The binder covers a largely hydrophobic surface on a PIN domain-containing protein from Collinsella, where the target's N-terminus lies beside its C-terminal segment and proline-containing, acidic tail. All structures and binding changes described here are computed predictions, not measurements.

Target: MRAFLDTNFLLDCVLPGRPEHAAAQTIKGLVDVGLIEGVVSACSLKDAYYILTKQTGEARAREVVRDCLKSYSVEPLDQEACFTSAYSDEPDFEDGCIRAMAERAGVDFIITRDRAAFVRSTIKTFSPAEFIRAFPIPEE

Starting binder: NTAPYNAMDAYLDENMNSPEQQALKRRTKRIIRQVLKTMERIEDEKENGAGDDDSDLRLFFFTMLLAAFQRQFRRLVKEVLAQ

Modelled complex:
């Protein structure tokens, strides 16, 4: 299964104070063992780096980006994605680019807390908590 | 397809000496049973019209998970055969 992972998921994994930290780490564990193939946009790496630099310092932010590059496939923002968004009726141009990148990546679902950003897509969305509830991991 | 697992299960019961292997066998069997029960529940919900939009995606996920734990069970049989 391929999952598109948004900026908030990347932050949820590494910032323990976030409400969805535990669910995000469980999904990260599924990526690590190869049950989910994680896909991120290059835009999300840039945004996570910026946010983490302010909260944790640049050295830690850079480590997180390096770890993301080991864990996930990166979908580029290119002219094709920009064309798709520019000719859509999406009110947010960046949301249209991200949707086009997710669709081009051929993902089975999207991990996001911002369902409204993907309303133009038929790809199923889950928050980290919604995913764990819908896909309960056997324990013991 | 449970018949091959019943034969492997019986073989493991007769041939395992390690507490770690016994614990791994019990855990693996329990997980397989839980996954099969979850898949059966999802299928029943679909047939009764109570299923949701993501039922096919959930069945696909649990099918992959089942296959992973079935491979783990077969690896345990191979390890016991080799000792």

The starting minibinder has 83 residues. Its helix 3 lays L57, F60, F61 and F62 across a patch around target M1 and F135, while helix 2 meets the tail at P138 and E140. Each step alters the parent sequence, meaning the best design so far.

## Step 1: R27H/L65I

For R27H/L65I, the model predicts impaired binding. In the parent sequence, binder R27 rests against target E140 and binder L65 against P138. The variant cannot be placed reliably, so neither substitution can be singled out, and both are dropped.

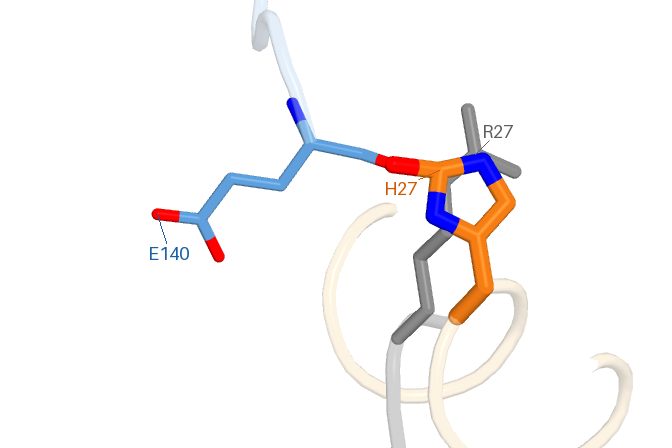
R27H beside target E140, with the old side chain gray, the new one orange and target residues blue. These views use one predicted model apiece and draw its polar contacts as dashes; the description keeps to bonds found in a majority of the models.

## Step 2: Q34I

Under Q34I, predicted affinity moves downward. Binder Q34 only grazes target P138 and E139, and the variant has no dependable pose. A polar side chain may suit this edge better, and glutamine stays.

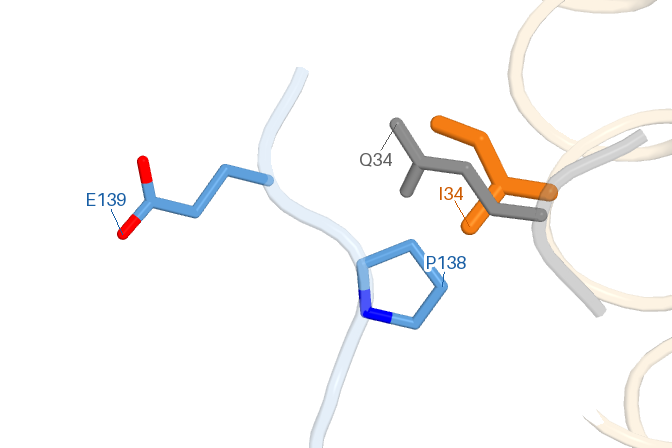
Q34I near target P138 and E139.

## Step 3: I31Y

Given I31Y, the model expects improved binding. Isoleucine touches target P138, whereas tyrosine also reaches E139. Binder Q34 gains a hydrogen bond to the E139 backbone, and binder V35 and F69 close on P138, suggesting that the larger ring helps seat the tail. I31Y is carried forward.

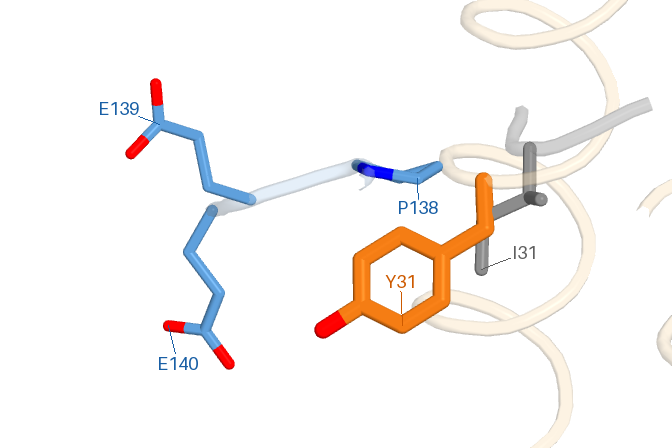
I31Y alongside target P138, E139 and E140.

## Step 4: Y31A/F61R

The prediction for Y31A/F61R is severely impaired binding, and the pair is discarded. No reliable complex emerges. Alanine removes the ring beside the tail, while arginine puts a charge where binder F61 nestles among target M1, L30, F135 and I137. Either could be costly.

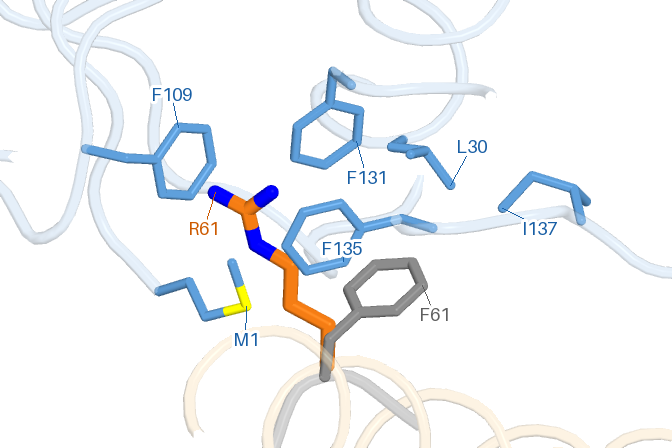
F61R, overlaid on the parent pose, among target M1, L30, F135 and I137.

## Step 5: D54V/L57W

With D54V/L57W, computed affinity falls. Valine still touches target K124 but loses aspartate's salt bridge to it and the contact with F126. Tryptophan keeps target M1 and F109 but trades F126 and F135 for D108, perhaps a poor exchange for a hydrophobic side chain. The parent sequence stands.

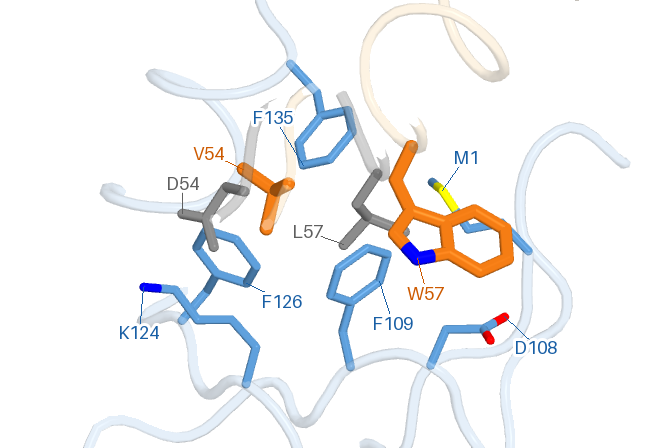
D54V/L57W with target M1, D108, F109, K124, F126 and F135.

## Step 6: Y31I/L65A

Given Y31I/L65A, expected binding is greatly diminished, and neither is kept. Binder Y31 and L65 both lean on target P138. Shrinking them together plausibly leaves the tail unsupported, although the variant's placement is too uncertain to show this.

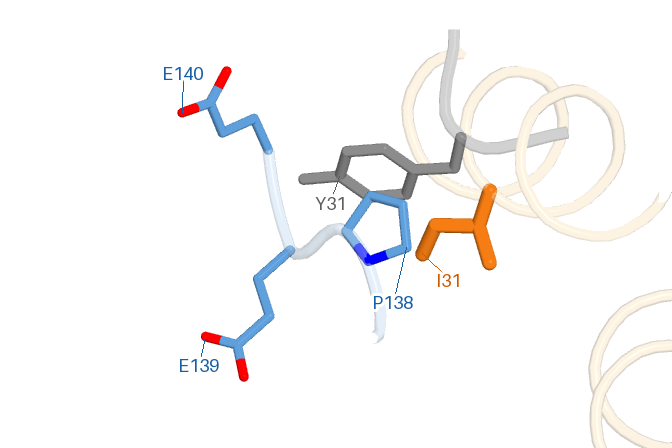
Y31I beside target P138, E139 and E140.

## Step 7: Y31A/R58G

For Y31A/R58G, the model reports sharply impaired binding, with no trustworthy pose. Beyond the loss of tyrosine, glycine replaces binder R58, which hydrogen-bonds to the target A134 backbone and lies against F135. Glycine may also loosen helix 3. Both are set aside.

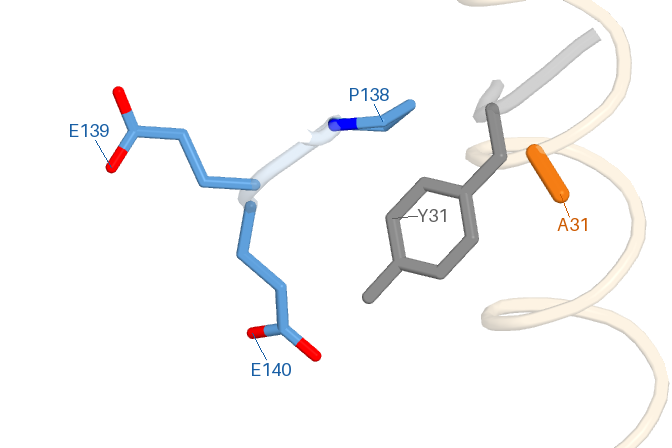
Y31A, overlaid on the parent pose, near target P138, E139 and E140.

## Step 8: D53S/D54G

Under D53S/D54G, predicted affinity drops steeply, so the parent sequence remains. Binder D53 has no lasting target contact, but D54 pairs with target K124 and touches F126. Lost contacts or a more flexible helix could be responsible, but no firm pose is available to decide.

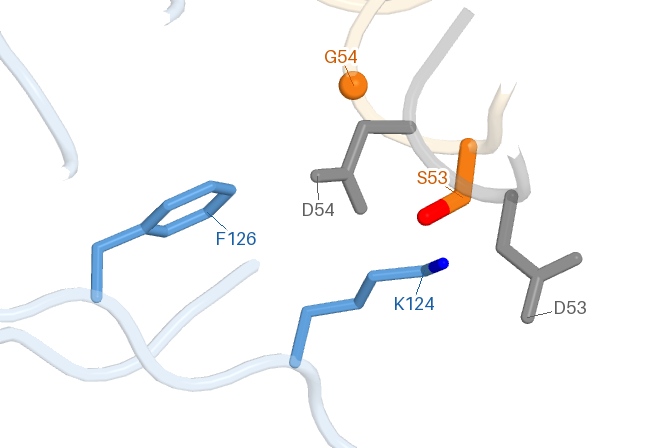
D53S/D54G, overlaid on the parent pose, near target K124 and F126.

## Step 9: R41F/F60R

Given R41F/F60R, the model expects stronger binding, and both are adopted. Binder R41 makes no steady contact, whereas F41 lies against target P136 and P138, a familiar pairing of aromatic and proline rings. Binder R60 retains the contact with target M1 and adds a salt bridge to D108. Either may contribute.

The tail also resettles. Binder Q34 moves its hydrogen bond to the P138 backbone, binder K37 meets P138 as Y31 and V35 leave it, and binder L65 reaches I137.

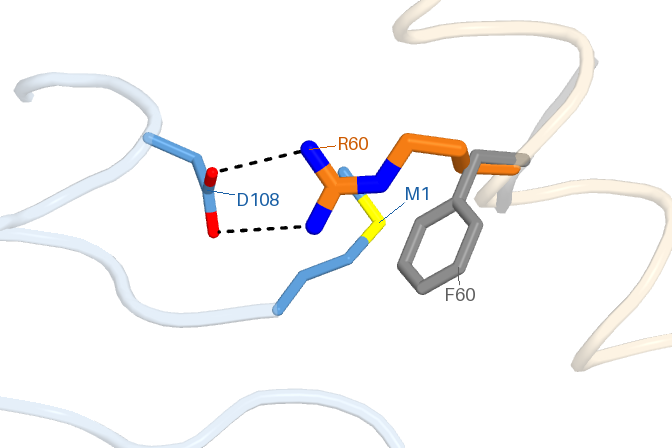
F60R with target M1 and D108.

## Step 10: M64L/A68Y

The model's result for M64L/A68Y is improved binding. Leucine keeps methionine's contact with target M1 but gives up L35. Tyrosine covers target V33 and L35, where alanine only brushes L35. Wider hydrophobic coverage is a likely reason, though the two effects are not separated. Both enter the parent sequence.

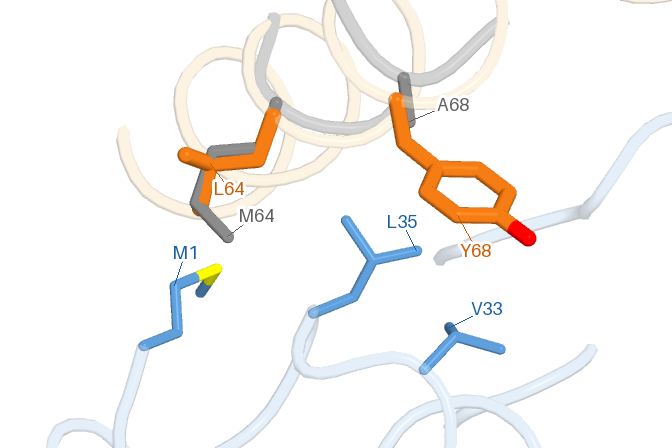
M64L/A68Y with target M1, V33 and L35.

## Step 11: L57M/Y68A

Under L57M/Y68A, modelled affinity declines, and the pair is dropped. Methionine keeps all of leucine's partners, while alanine gives up target V33 and nearly all contact with L35. This points tentatively to the missing ring, but binder D54, R58 and F62 also lose contacts.

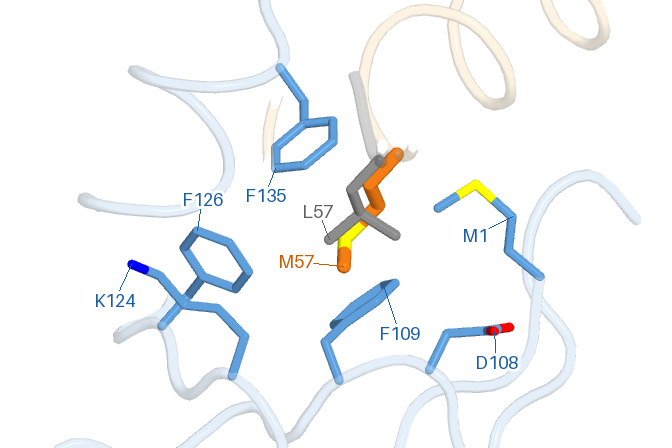
L57M among target M1, F109, F126 and F135.

## Step 12: F62I

Given F62I, predicted binding is much weaker. Phenylalanine spans target F135 and P136, whereas isoleucine reaches only P136. Binder R58 slips from target A134 toward P136, and binder Q34 loses its hydrogen bond. The ring's reach appears to hold this segment in register, and F62 is retained.

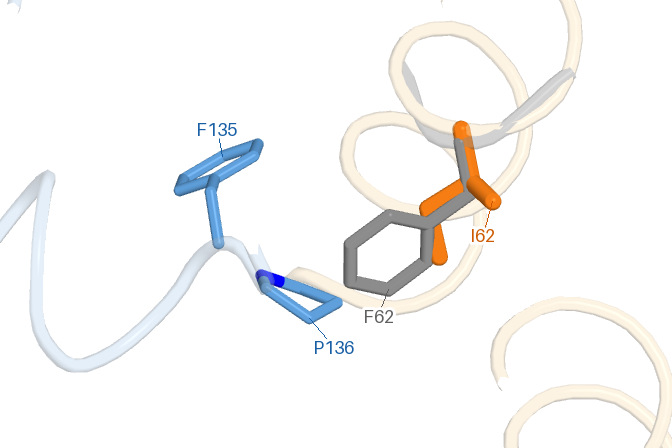
F62I beside target F135 and P136.

## Step 13: F61R/R74D

For F61R/R74D, the model predicts heavily impaired binding and finds no dependable arrangement. Binder R74 has no steady target contact, so suspicion falls on burying a charge at position 61, as in step 4. An indirect effect of R74D remains possible. Neither is kept.

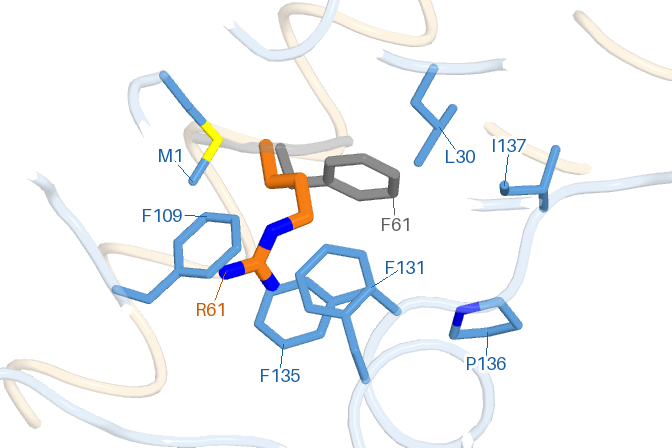
F61R, overlaid on the parent pose, with target M1, L30, F135 and I137.

## Step 14: T38V/F41V

With T38V/F41V, computed affinity moves downward. Binder V38 meets target P138 more fully than threonine does, but V41 reaches neither P136 nor P138, and binder F69 also loses P138. The added contact apparently cannot offset these losses, and the parent sequence is unchanged.

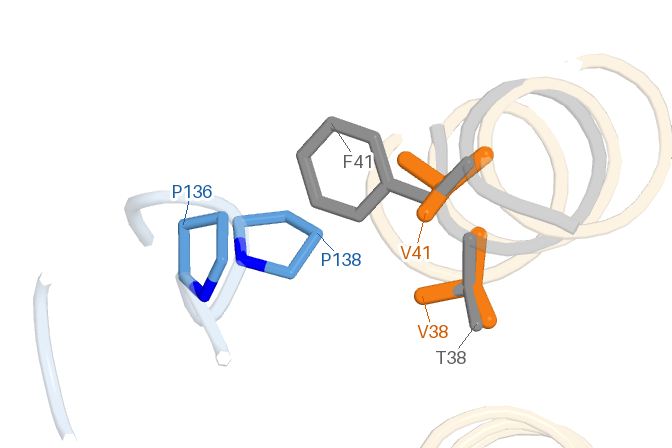
T38V/F41V near target P136 and P138.

## Step 15: R33K/R58S

Given R33K/R58S, the model expects diminished binding. Lysine settles against target E140, which binder R33 only skims. Serine keeps target F135 but loses A134, and binder D54 parts from F126. Position 58 may need arginine's length, though the pair leaves this unproven. Both are discarded.

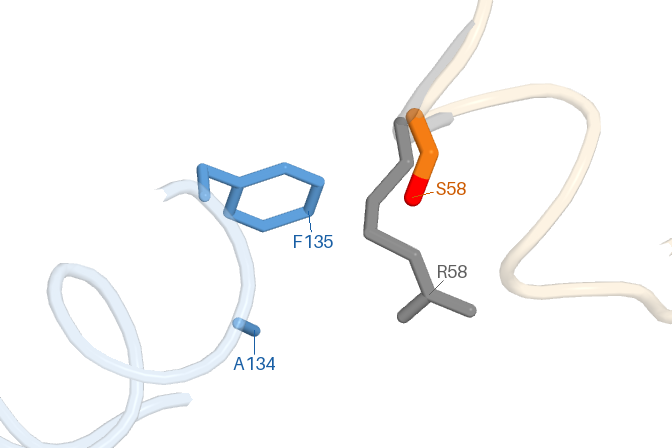
R58S beside target A134 and F135.

## Step 16: F41Y/D54E

The prediction for F41Y/D54E is improved binding, and both are carried forward. Tyrosine preserves the packing against target P136 and P138. Glutamate keeps target F126 but lacks the salt bridge to K124, and binder L57 loses F126. These contacts do not explain the gain.

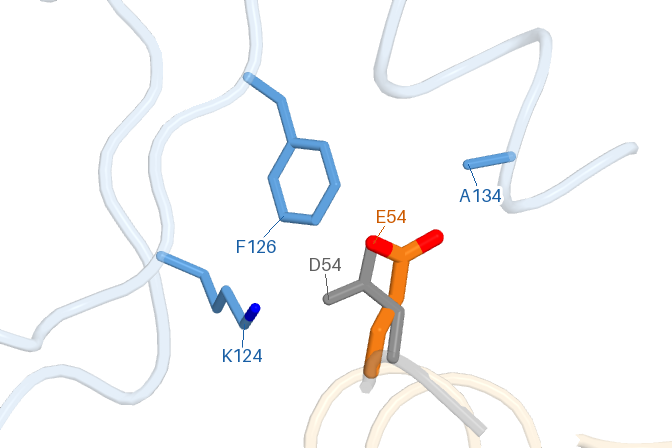
D54E with target K124, F126 and A134.

## Step 17: R58L/R60L

Under R58L/R60L, predicted affinity falls sharply, and both arginines stay. Binder R58 lies along target A134 and F135, while binder R60 pairs with D108. Leucine is shorter and cannot form a salt bridge, a plausible cost that the uncertain pose cannot confirm.

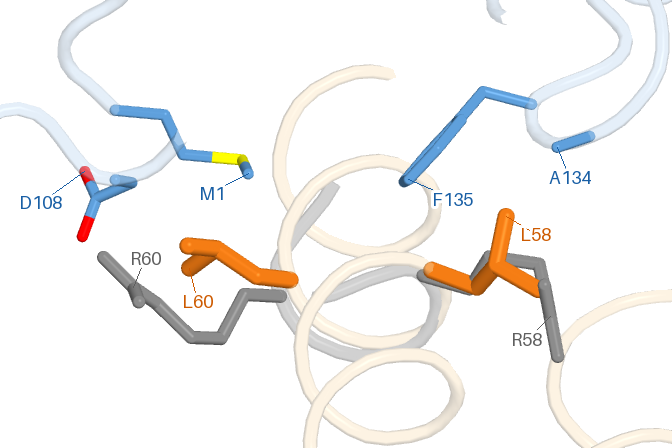
R58L/R60L, overlaid on the parent pose, with target M1, D108, A134 and F135.

## Step 18: D56E/F69L

Given D56E/F69L, expected binding is far weaker, and neither is adopted. Position 56 makes no steady contact in either form, while leucine loses phenylalanine's hold on target P138. Binder Q34 loses its hydrogen bond, and K37 and R30 release the tail as Y31 and R27 engage it. The F69 ring may therefore help position the tail.

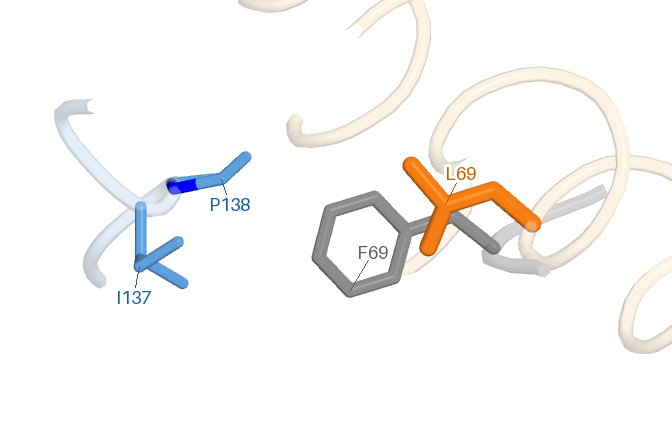
F69L near target I137 and P138.

## Step 19: K37W/R58D

For K37W/R58D, the model predicts greatly impaired binding and offers no reliable pose. Tryptophan may crowd target P138, where lysine rests, while aspartate shortens the side chain and reverses its charge beside target A134 and F135. Both are rejected.

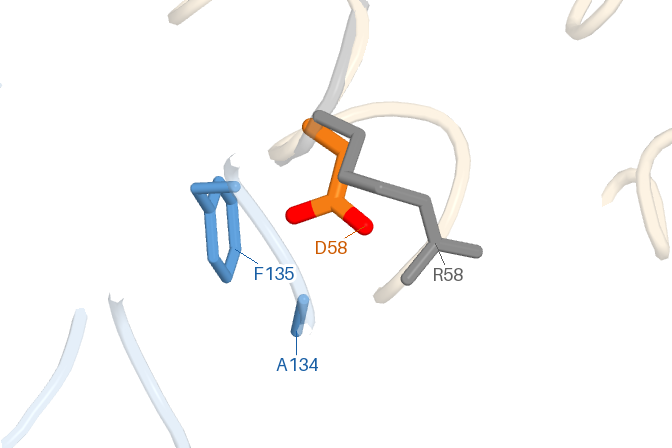
R58D, overlaid on the parent pose, beside target A134 and F135.

## What the surface favors

The best design comes from step 16 and is predicted to bind far better than the start, with a confidently modelled interface. It carries I31Y/R41Y/D54E/F60R/M64L/A68Y.

Final binder: NTAPYNAMDAYLDENMNSPEQQALKRRTKRYIRQVLKTMEYIEDEKENGAGDDESDLRLRFFTLLLAYFQRQFRRLVKEVLAQ

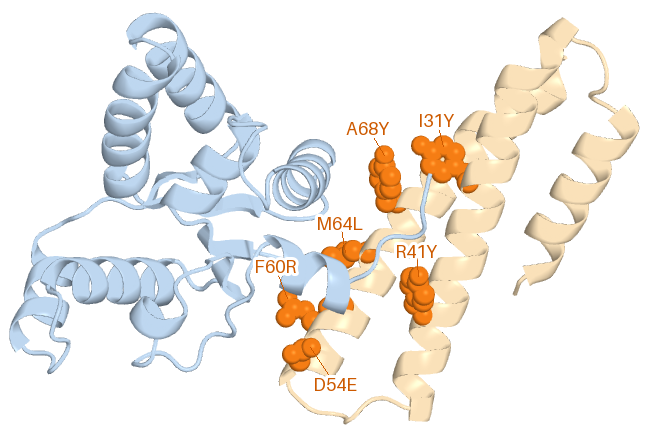
The final complex, with the target pale blue, the binder pale orange and side chains that differ from the start as orange spheres.

The predictions favor a hydrophobic center on helix 3. Binder F61 sits among target M1, L30, F135 and I137, with leucines at binder positions 57, 64 and 65 around it. Binder F62 spans target F135 and P136, and binder Y68 extends the cover to V33 and L35.

Along the tail, they favor aromatic rings at binder positions 41 and 69 against the prolines, and glutamine at 34 to hydrogen-bond to the backbone. Tyrosine at 31 helps when introduced, although it is not among the final contacts. At the rim, they favor binder R58 along target A134 and F135, R60 opposite target D108, and E54 against target F126.

The changes to avoid are a charge at 61, smaller nonaromatic residues at 41, 62, 68 or 69, glycine at 54 or 58, and replacement of the rim arginines. Of these, only the change at 62 is tested alone, and the rest are inferred from paired substitutions.